Biochemist: A tryptophan in a helix, right beside a tyrosine, marks the site on our target, the putative pre-16S rRNA nuclease from Buchnera aphidicola.

The target sequence: MLILSFDFGTKNIGAAIGQNITYTAHALNSIKVIKGIPDWKKISYLIKYWMPKLIIVGYPLHMDGSKQKMTQKTIIFSKLLKKKYHIDVQLHDERLTTIEAKSILYTNGGYKKLKKKNIDSLSAALILESWFQKTKFKKI

The starting nanobody: QVQLVESGGGLVQAGGSLRLSCAASGFTHKILEMAWYRQAPGKEREWVAAIDFDYGNTKYADSVKGRFTISRDNAKNTVYLQMNSLKPEDTAVYYCYVFSRRHYWGQGTQVTVSA

Co-folded model of the target and the binder:
Amino acid sequence: MLILSFDFGTKNIGAAIGQNITYTAHALNSIKVIKGIPDWKKISYLIKYWMPKLIIVGYPLHMDGSKQKMTQKTIIFSKLLKKKYHIDVQLHDERLTTIEAKSILYTNGGYKKLKKKNIDSLSAALILESWFQKTKFKKI
Amino acid sequence: QVQLVESGGGLVQAGGSLRLSCAASGFTHKILEMAWYRQAPGKEREWVAAIDFDYGNTKYADSVKGRFTISRDNAKNTVYLQMNSLKPEDTAVYYCYVFSRRHYWGQGTQVTVSA
């Protein structure tokens, strides 16, 4: 199963692709946002190219759990994704696992140290890896 | 014309070592990851180890940590699985896996560990 993740922002949206065979995430090129409008042509291209069965969107909160300004915009973006593409969309709370995901990424991947191209998409990869860790530890 | 070529399988005594290799060729899209899976008779295919091609990060199944090492030759799109301290329960067909745009599987190489 392929999983696409987004880190929504007012100027850029970070993107990453992952899969539940090895539970790994890979940063993609970021998506521009111009005057509050995401580049939906680019998003549609990613959906056609990867054919993901699940989309994860980072759910931005302050460390105390309170909502940020970006939280409402992120919810709207998530609803538009589901409406446009008919793919399941999950919001993932990034507060509790973001520090851990960054630590894992730096510990194992210090090489090439945060490629210039995709600082925003590195955040999307961290969100997806955090989601994998939470899902992997759920007992079934 | 995508091609995955596994080699290095064989028969080995318990406690011994083997080194598997997988050469990937014919890919028109960037390879993002290569991995090893194994399947014992009557069991489902299980993940063994993976290596990320952007950053070189490695991951291992708990059953092989400390015994197996995955590595890559960047120039050749080739990965290796160094298998040390082999146990009879490591007996399986070992499959190469490539994630590029889609999932790609090799034909497998047999590893047999005798008591």

Structural biologist: Every structure and binding outcome here comes from computational prediction, not measurement. Numbering runs sequentially along each chain.

Biochemist: In the first round, is F99→L, in the binder's CDR3, a stronger binder?

Structural biologist: No, it is predicted to be weaker. F99 rests against the target's L2, Q19, H26 and W50, whereas the variant has no reliable pose. Leucine may be too small to span that surface.

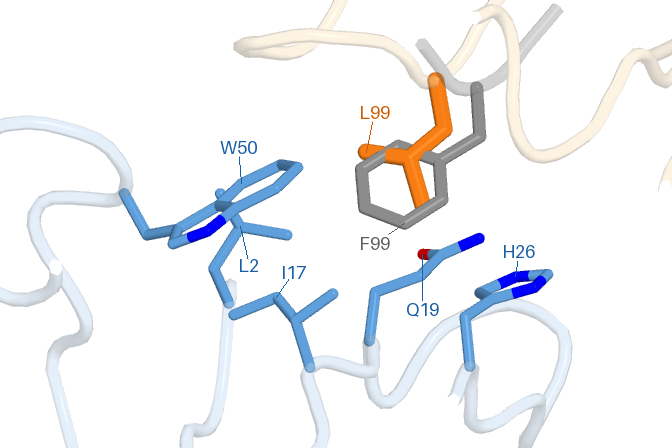
F99→L near target L2, Q19, H26 and W50, with the old side chain gray, the new orange and target residues blue. Here and below, any dashes link polar atoms that lie close in one sampled model; the discussion ignores those that don't recur across predictions.

Biochemist: Rank Y97→L, also in CDR3, against the parent sequence.

Structural biologist: They look equivalent in the predictions, so the parent stays. Tyrosine packs against target I21 and T22, which leucine only grazes. New contacts may compensate: binder W47 reaches T22, and binder H103 hydrogen-bonds to target Q19.

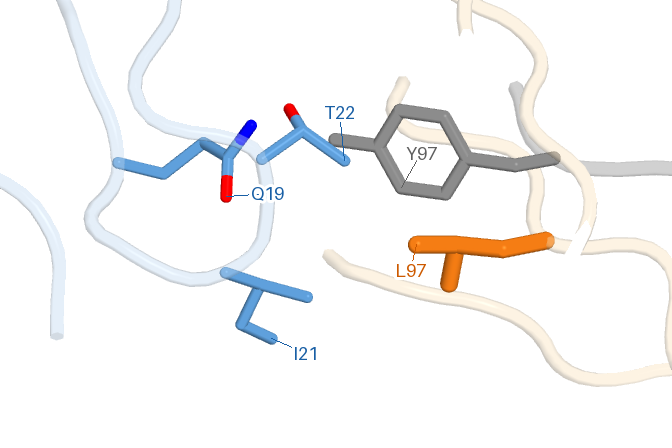
Y97→L beside target Q19, I21 and T22.

Biochemist: Does R102→S in CDR3 improve the fit?

Structural biologist: No, predicted binding worsens, and the pose becomes uncertain. The arginine only brushes target Y49 and M51, so its contacts hardly explain the loss.

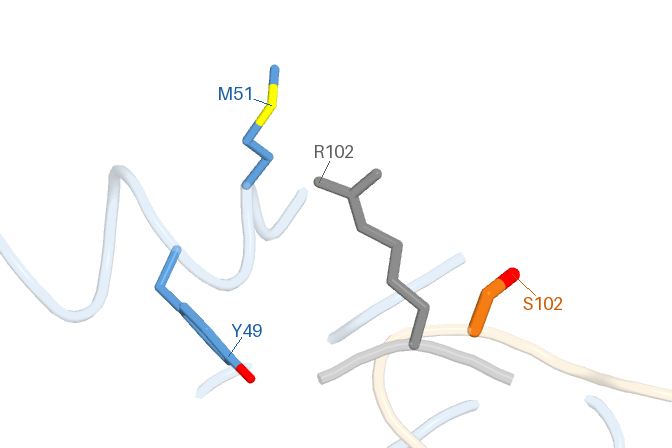
R102→S beside target Y49 and M51.

Biochemist: Does D54→A in CDR2 tend to help or spoil binding?

Structural biologist: Neither, by prediction, and we keep aspartate. Neither side chain holds a steady target contact, although nearby binder D52 loses its hydrogen bond to target H26.

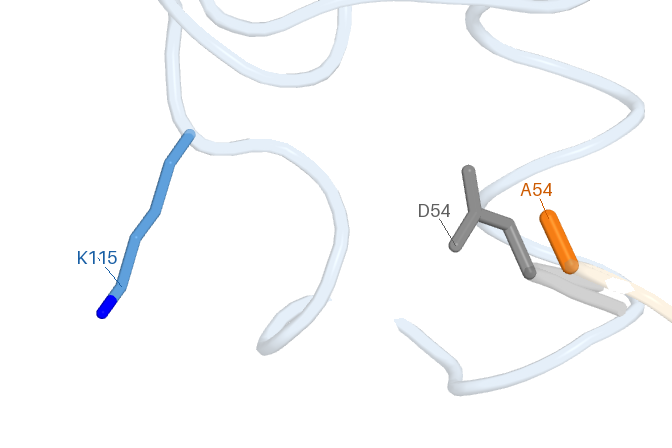
D54→A with target K115.

Biochemist: Is L32→W in CDR1 an improvement on the parent sequence?

Structural biologist: Yes, a predicted improvement, and it is carried forward. Leucine packs against target H26 and W50; tryptophan keeps both and adds L28. Its broad ring probably covers more of this aromatic and hydrophobic patch.

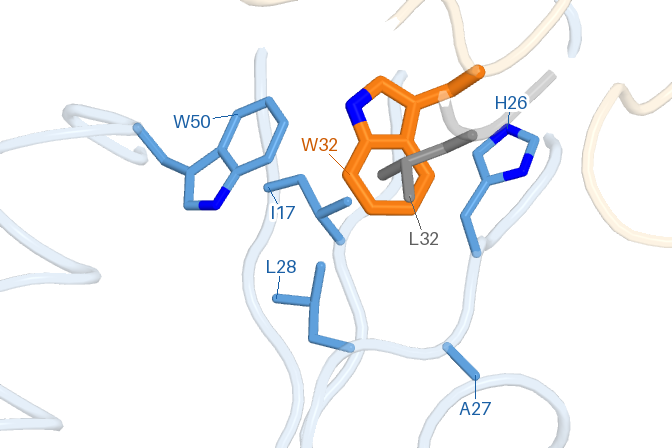
L32→W among target H26, L28 and W50.

Biochemist: On that new parent, does Y97→E bind more strongly?

Structural biologist: No, it is expected to bind more weakly. Tyrosine now hydrogen-bonds to target Q19 besides packing on I21 and T22. Glutamate holds none of these, and binder Y37 loses its bond to the I21 backbone. A charge seems ill-suited beside that isoleucine.

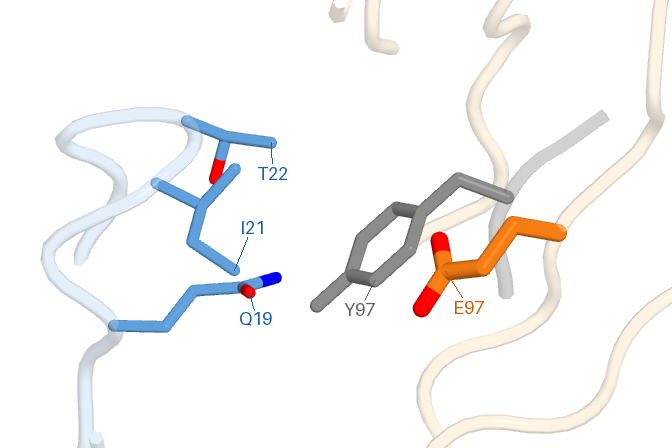
Y97→E beside target Q19, I21 and T22.

Biochemist: Which ranks higher, E33→D in CDR1 or the parent sequence?

Structural biologist: The variant appears stronger in the model and becomes the parent. Glutamate hydrogen-bonds to target Q19, T22, T24 and H26; aspartate keeps only the Q19 and H26 bonds. However, binder A50 now packs on T22, and binder K59 bonds to the backbone of target Y23. The shorter acid may let its neighbors settle closer.

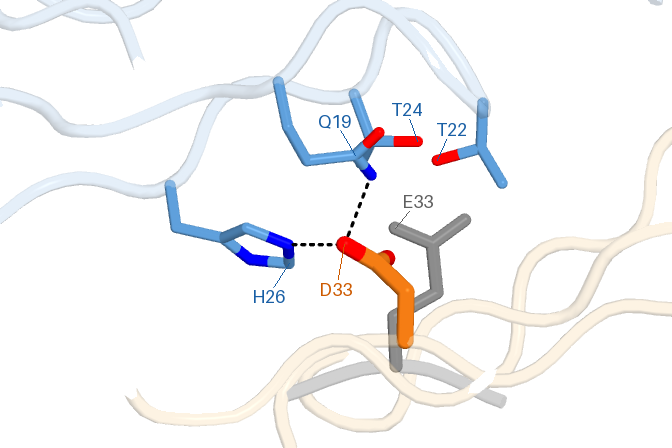
E33→D among target Q19, T22, T24 and H26.

Biochemist: Does Y97→P make the interface more complementary?

Structural biologist: No, predicted binding worsens sharply. The hydrogen bond to target Q19 goes, along with this position's packing on Q19, I21 and T22. Proline also lacks a backbone NH and may distort the strand entering CDR3.

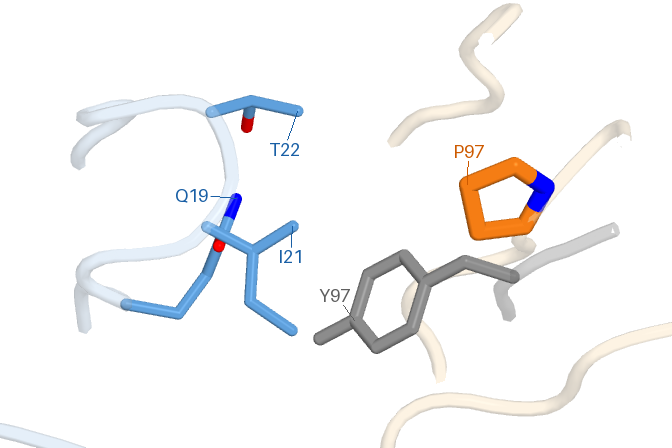
Y97→P beside target Q19, I21 and T22.

Biochemist: Is R102→G likely to help or hurt?

Structural biologist: It is predicted to hurt. In this parent, the arginine hydrogen-bonds to the backbone of target Y49 and W50 and lies against M51. Glycine, with no side chain to reach them, makes no lasting contact.

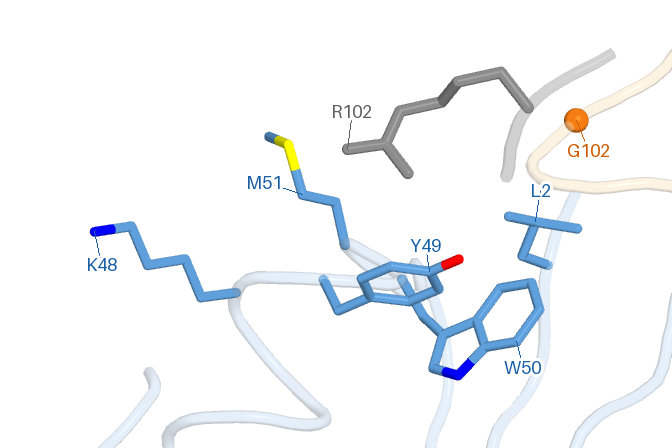
R102→G near target Y49, W50 and M51.

Biochemist: Is R102→L an advance on the parent sequence?

Structural biologist: No, a step backward in the predictions. Leucine loses the same bonds and the M51 contact. Together with serine and glycine, it suggests that this position needs both length and hydrogen-bond donors.

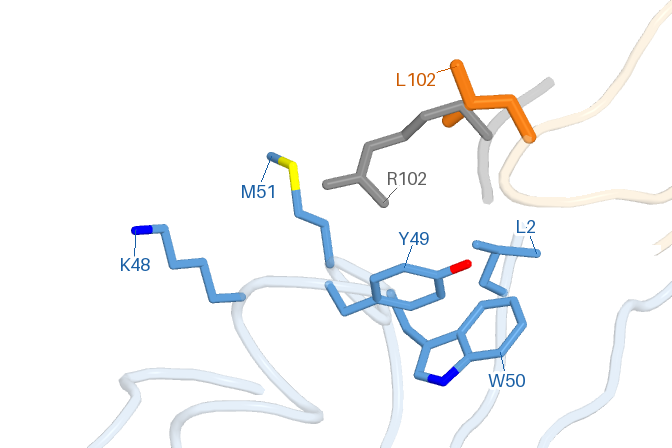
R102→L near target Y49, W50 and M51.

Biochemist: Next round: is H103→Q in CDR3 a stronger binder?

Structural biologist: Yes, it is predicted to be stronger, and joins W32 and D33 in the parent sequence. Histidine bonds to the backbone of target M1 and packs on Q19; glutamine instead lies against L2. Its flexibility may suit that spot, but the contacts give no clear reason for the gain.

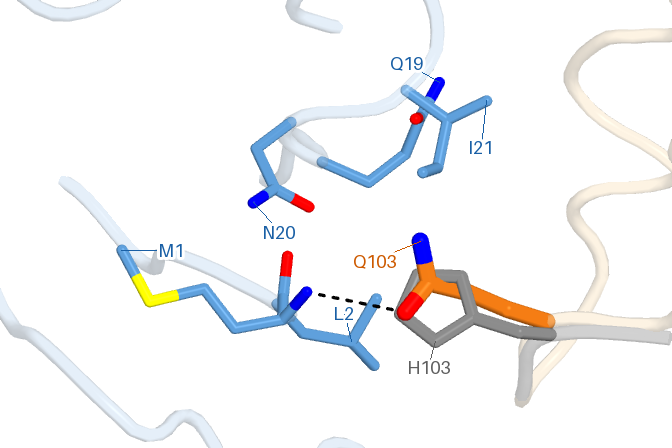
H103→Q near target M1, L2 and Q19.

Biochemist: How does the binder's A50→L, in CDR2, rank against that parent?

Structural biologist: They are modelled as equivalent, so alanine stays. Both pack on target T22. Binder D54 gains a salt bridge to target K117 and binder Y55 meets target K113, but binder D33 and K59 lose their bonds to Q19 and the T22 backbone. These changes may cancel.

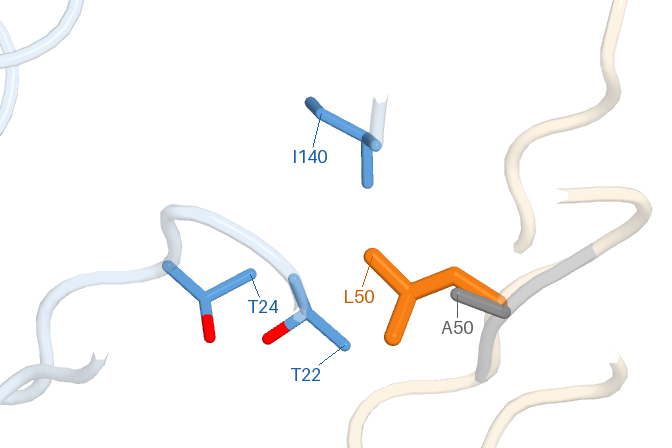
A50→L near target T22 and T24, with the old binder laid onto the new pose.

Biochemist: Does F99→L improve the fit in the current background?

Structural biologist: No, predicted binding is far worse, again without a trustworthy pose. The phenylalanine here sits against target L2, I17, Q19 and W50. Two backgrounds now suggest that this largely hydrophobic surface wants the ring's size and flatness.

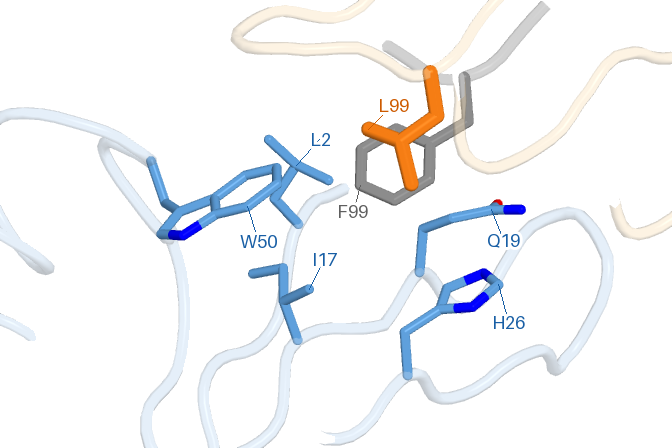
F99→L among target L2, I17, Q19 and W50.

Biochemist: Does R101→M in CDR3 help or spoil binding?

Structural biologist: It spoils predicted binding badly. Arginine packs on target Y49 and hydrogen-bonds to its backbone. Methionine's side chain cannot donate that bond and only skims Y49, while binder R102 loses its bond to the target's W50 backbone.

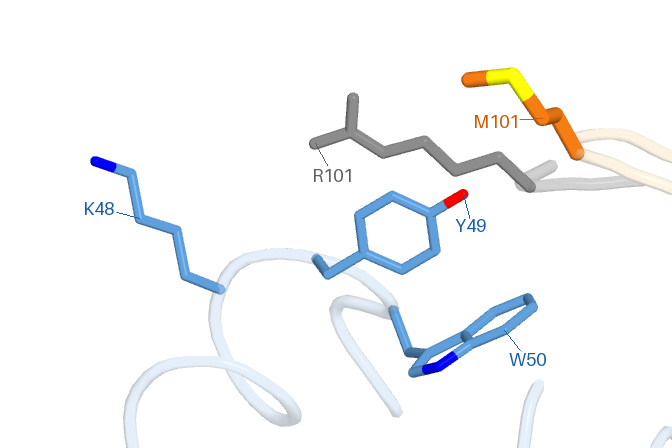
R101→M beside target K48, Y49 and W50.

Biochemist: Is D54→H better than the parent sequence?

Structural biologist: No, it is a predicted setback. The aspartate now hydrogen-bonds to target H26, which it did not do steadily when alanine was tried. Histidine loses that contact, and binder K59 lets go of the T22 backbone. A small acceptor seems to suit H26 better than a second ring.

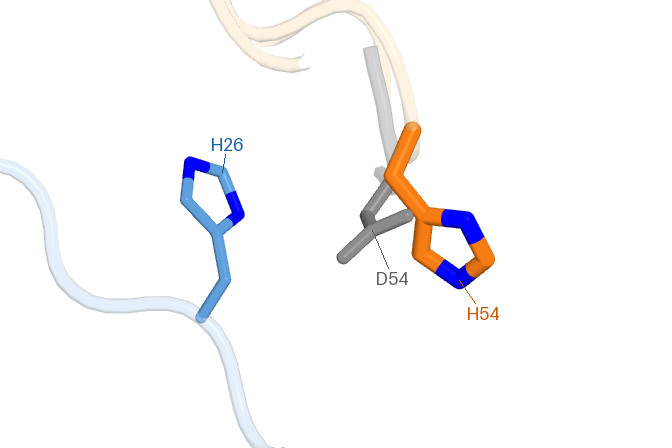
D54→H beside target H26.

Biochemist: Does R101→Q bind more strongly?

Structural biologist: No, it is expected to bind about as well, and arginine stays. Glutamine preserves both the packing on target Y49 and the bond to its backbone. Set beside methionine, this suggests that hydrogen bonding matters more here than charge.

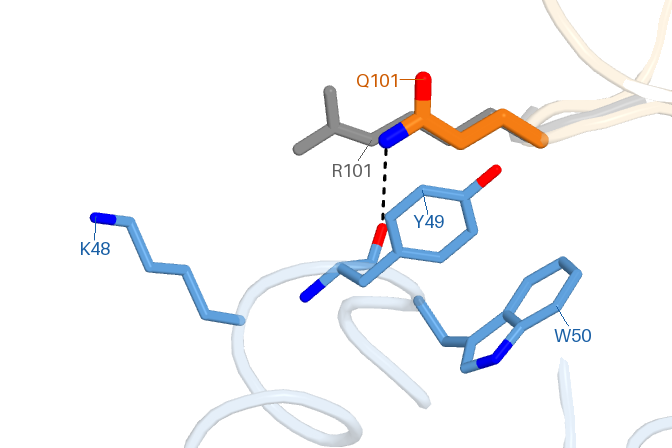
R101→Q beside target K48, Y49 and W50.

Biochemist: Rank A35→H in CDR1 against the parent sequence.

Structural biologist: The parent is predicted to bind far more strongly. Alanine scarcely meets target T22, and histidine packs against it. Yet binder D33 loses its bond to Q19, binder Y37 its packing on I21, and binder A50 its packing on T22. The added bulk probably crowds those neighbors out of position.

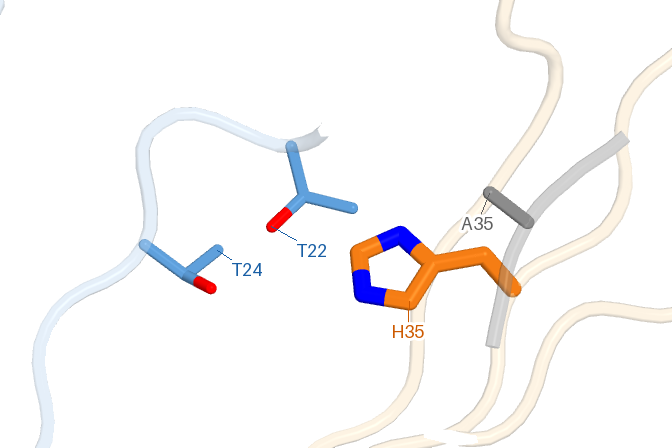
A35→H near target T22 and T24.

Biochemist: Does H29→I in CDR1 improve complementarity?

Structural biologist: No, predicted binding falls steeply, and no dependable pose emerges. Histidine both packs against target Y49 and hydrogen-bonds to it. Isoleucine offers neither a flat ring nor a polar group, which may explain the loss.

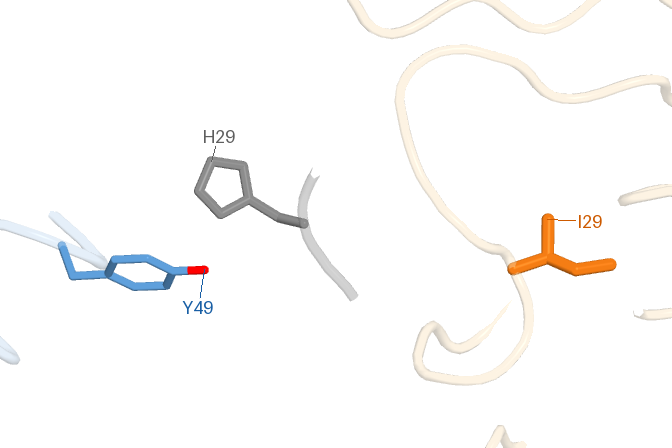
H29→I beside target Y49, with the variant laid onto the earlier design's pose.

Biochemist: Which design comes out best overall?

Structural biologist: The one with the replacements L32→W, E33→D and H103→Q. It is predicted to bind far better than the start, with a confidently modelled interface.

Its sequence: QVQLVESGGGLVQAGGSLRLSCAASGFTHKIWDMAWYRQAPGKEREWVAAIDFDYGNTKYADSVKGRFTISRDNAKNTVYLQMNSLKPEDTAVYYCYVFSRRQYWGQGTQVTVSA

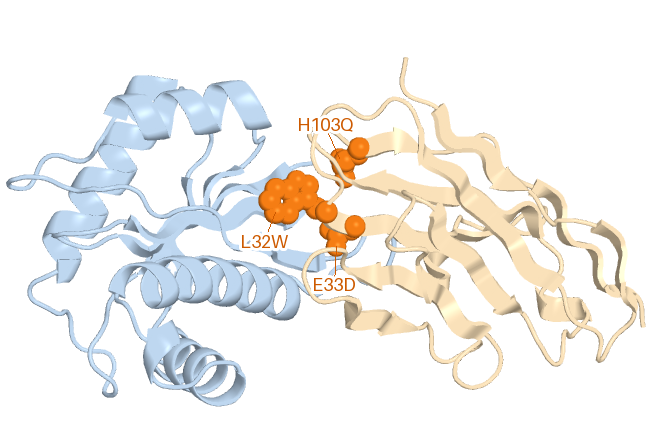
The final complex, with the target pale blue, the binder pale orange and side chains that differ from the start as orange spheres.

Biochemist: So what does this target want from a binder?

Structural biologist: The predictions favor large aromatics around the target's W50: binder W32 toward H26 and L28, and binder F99 toward L2 and I17. Around target Y49 they favor side chains that both pack and hydrogen-bond, namely histidine at binder position 29, arginine or glutamine at 101, and arginine at 102.

Along the target's Q19 to H26 stretch, they favor a short acid at binder position 33, with D54 also bonding to H26. Binder Y97 and framework Y37 cover target I21, though leucine at 97 is tolerated in the starting design. At 103, glutamine is preferred to histidine.

They argue against leucine at 99, glutamate or proline at 97, histidine at 35 or 54, and shortening 102 or stripping the polar groups from 29 or 101. An added contact is of little use if it costs the neighbors theirs.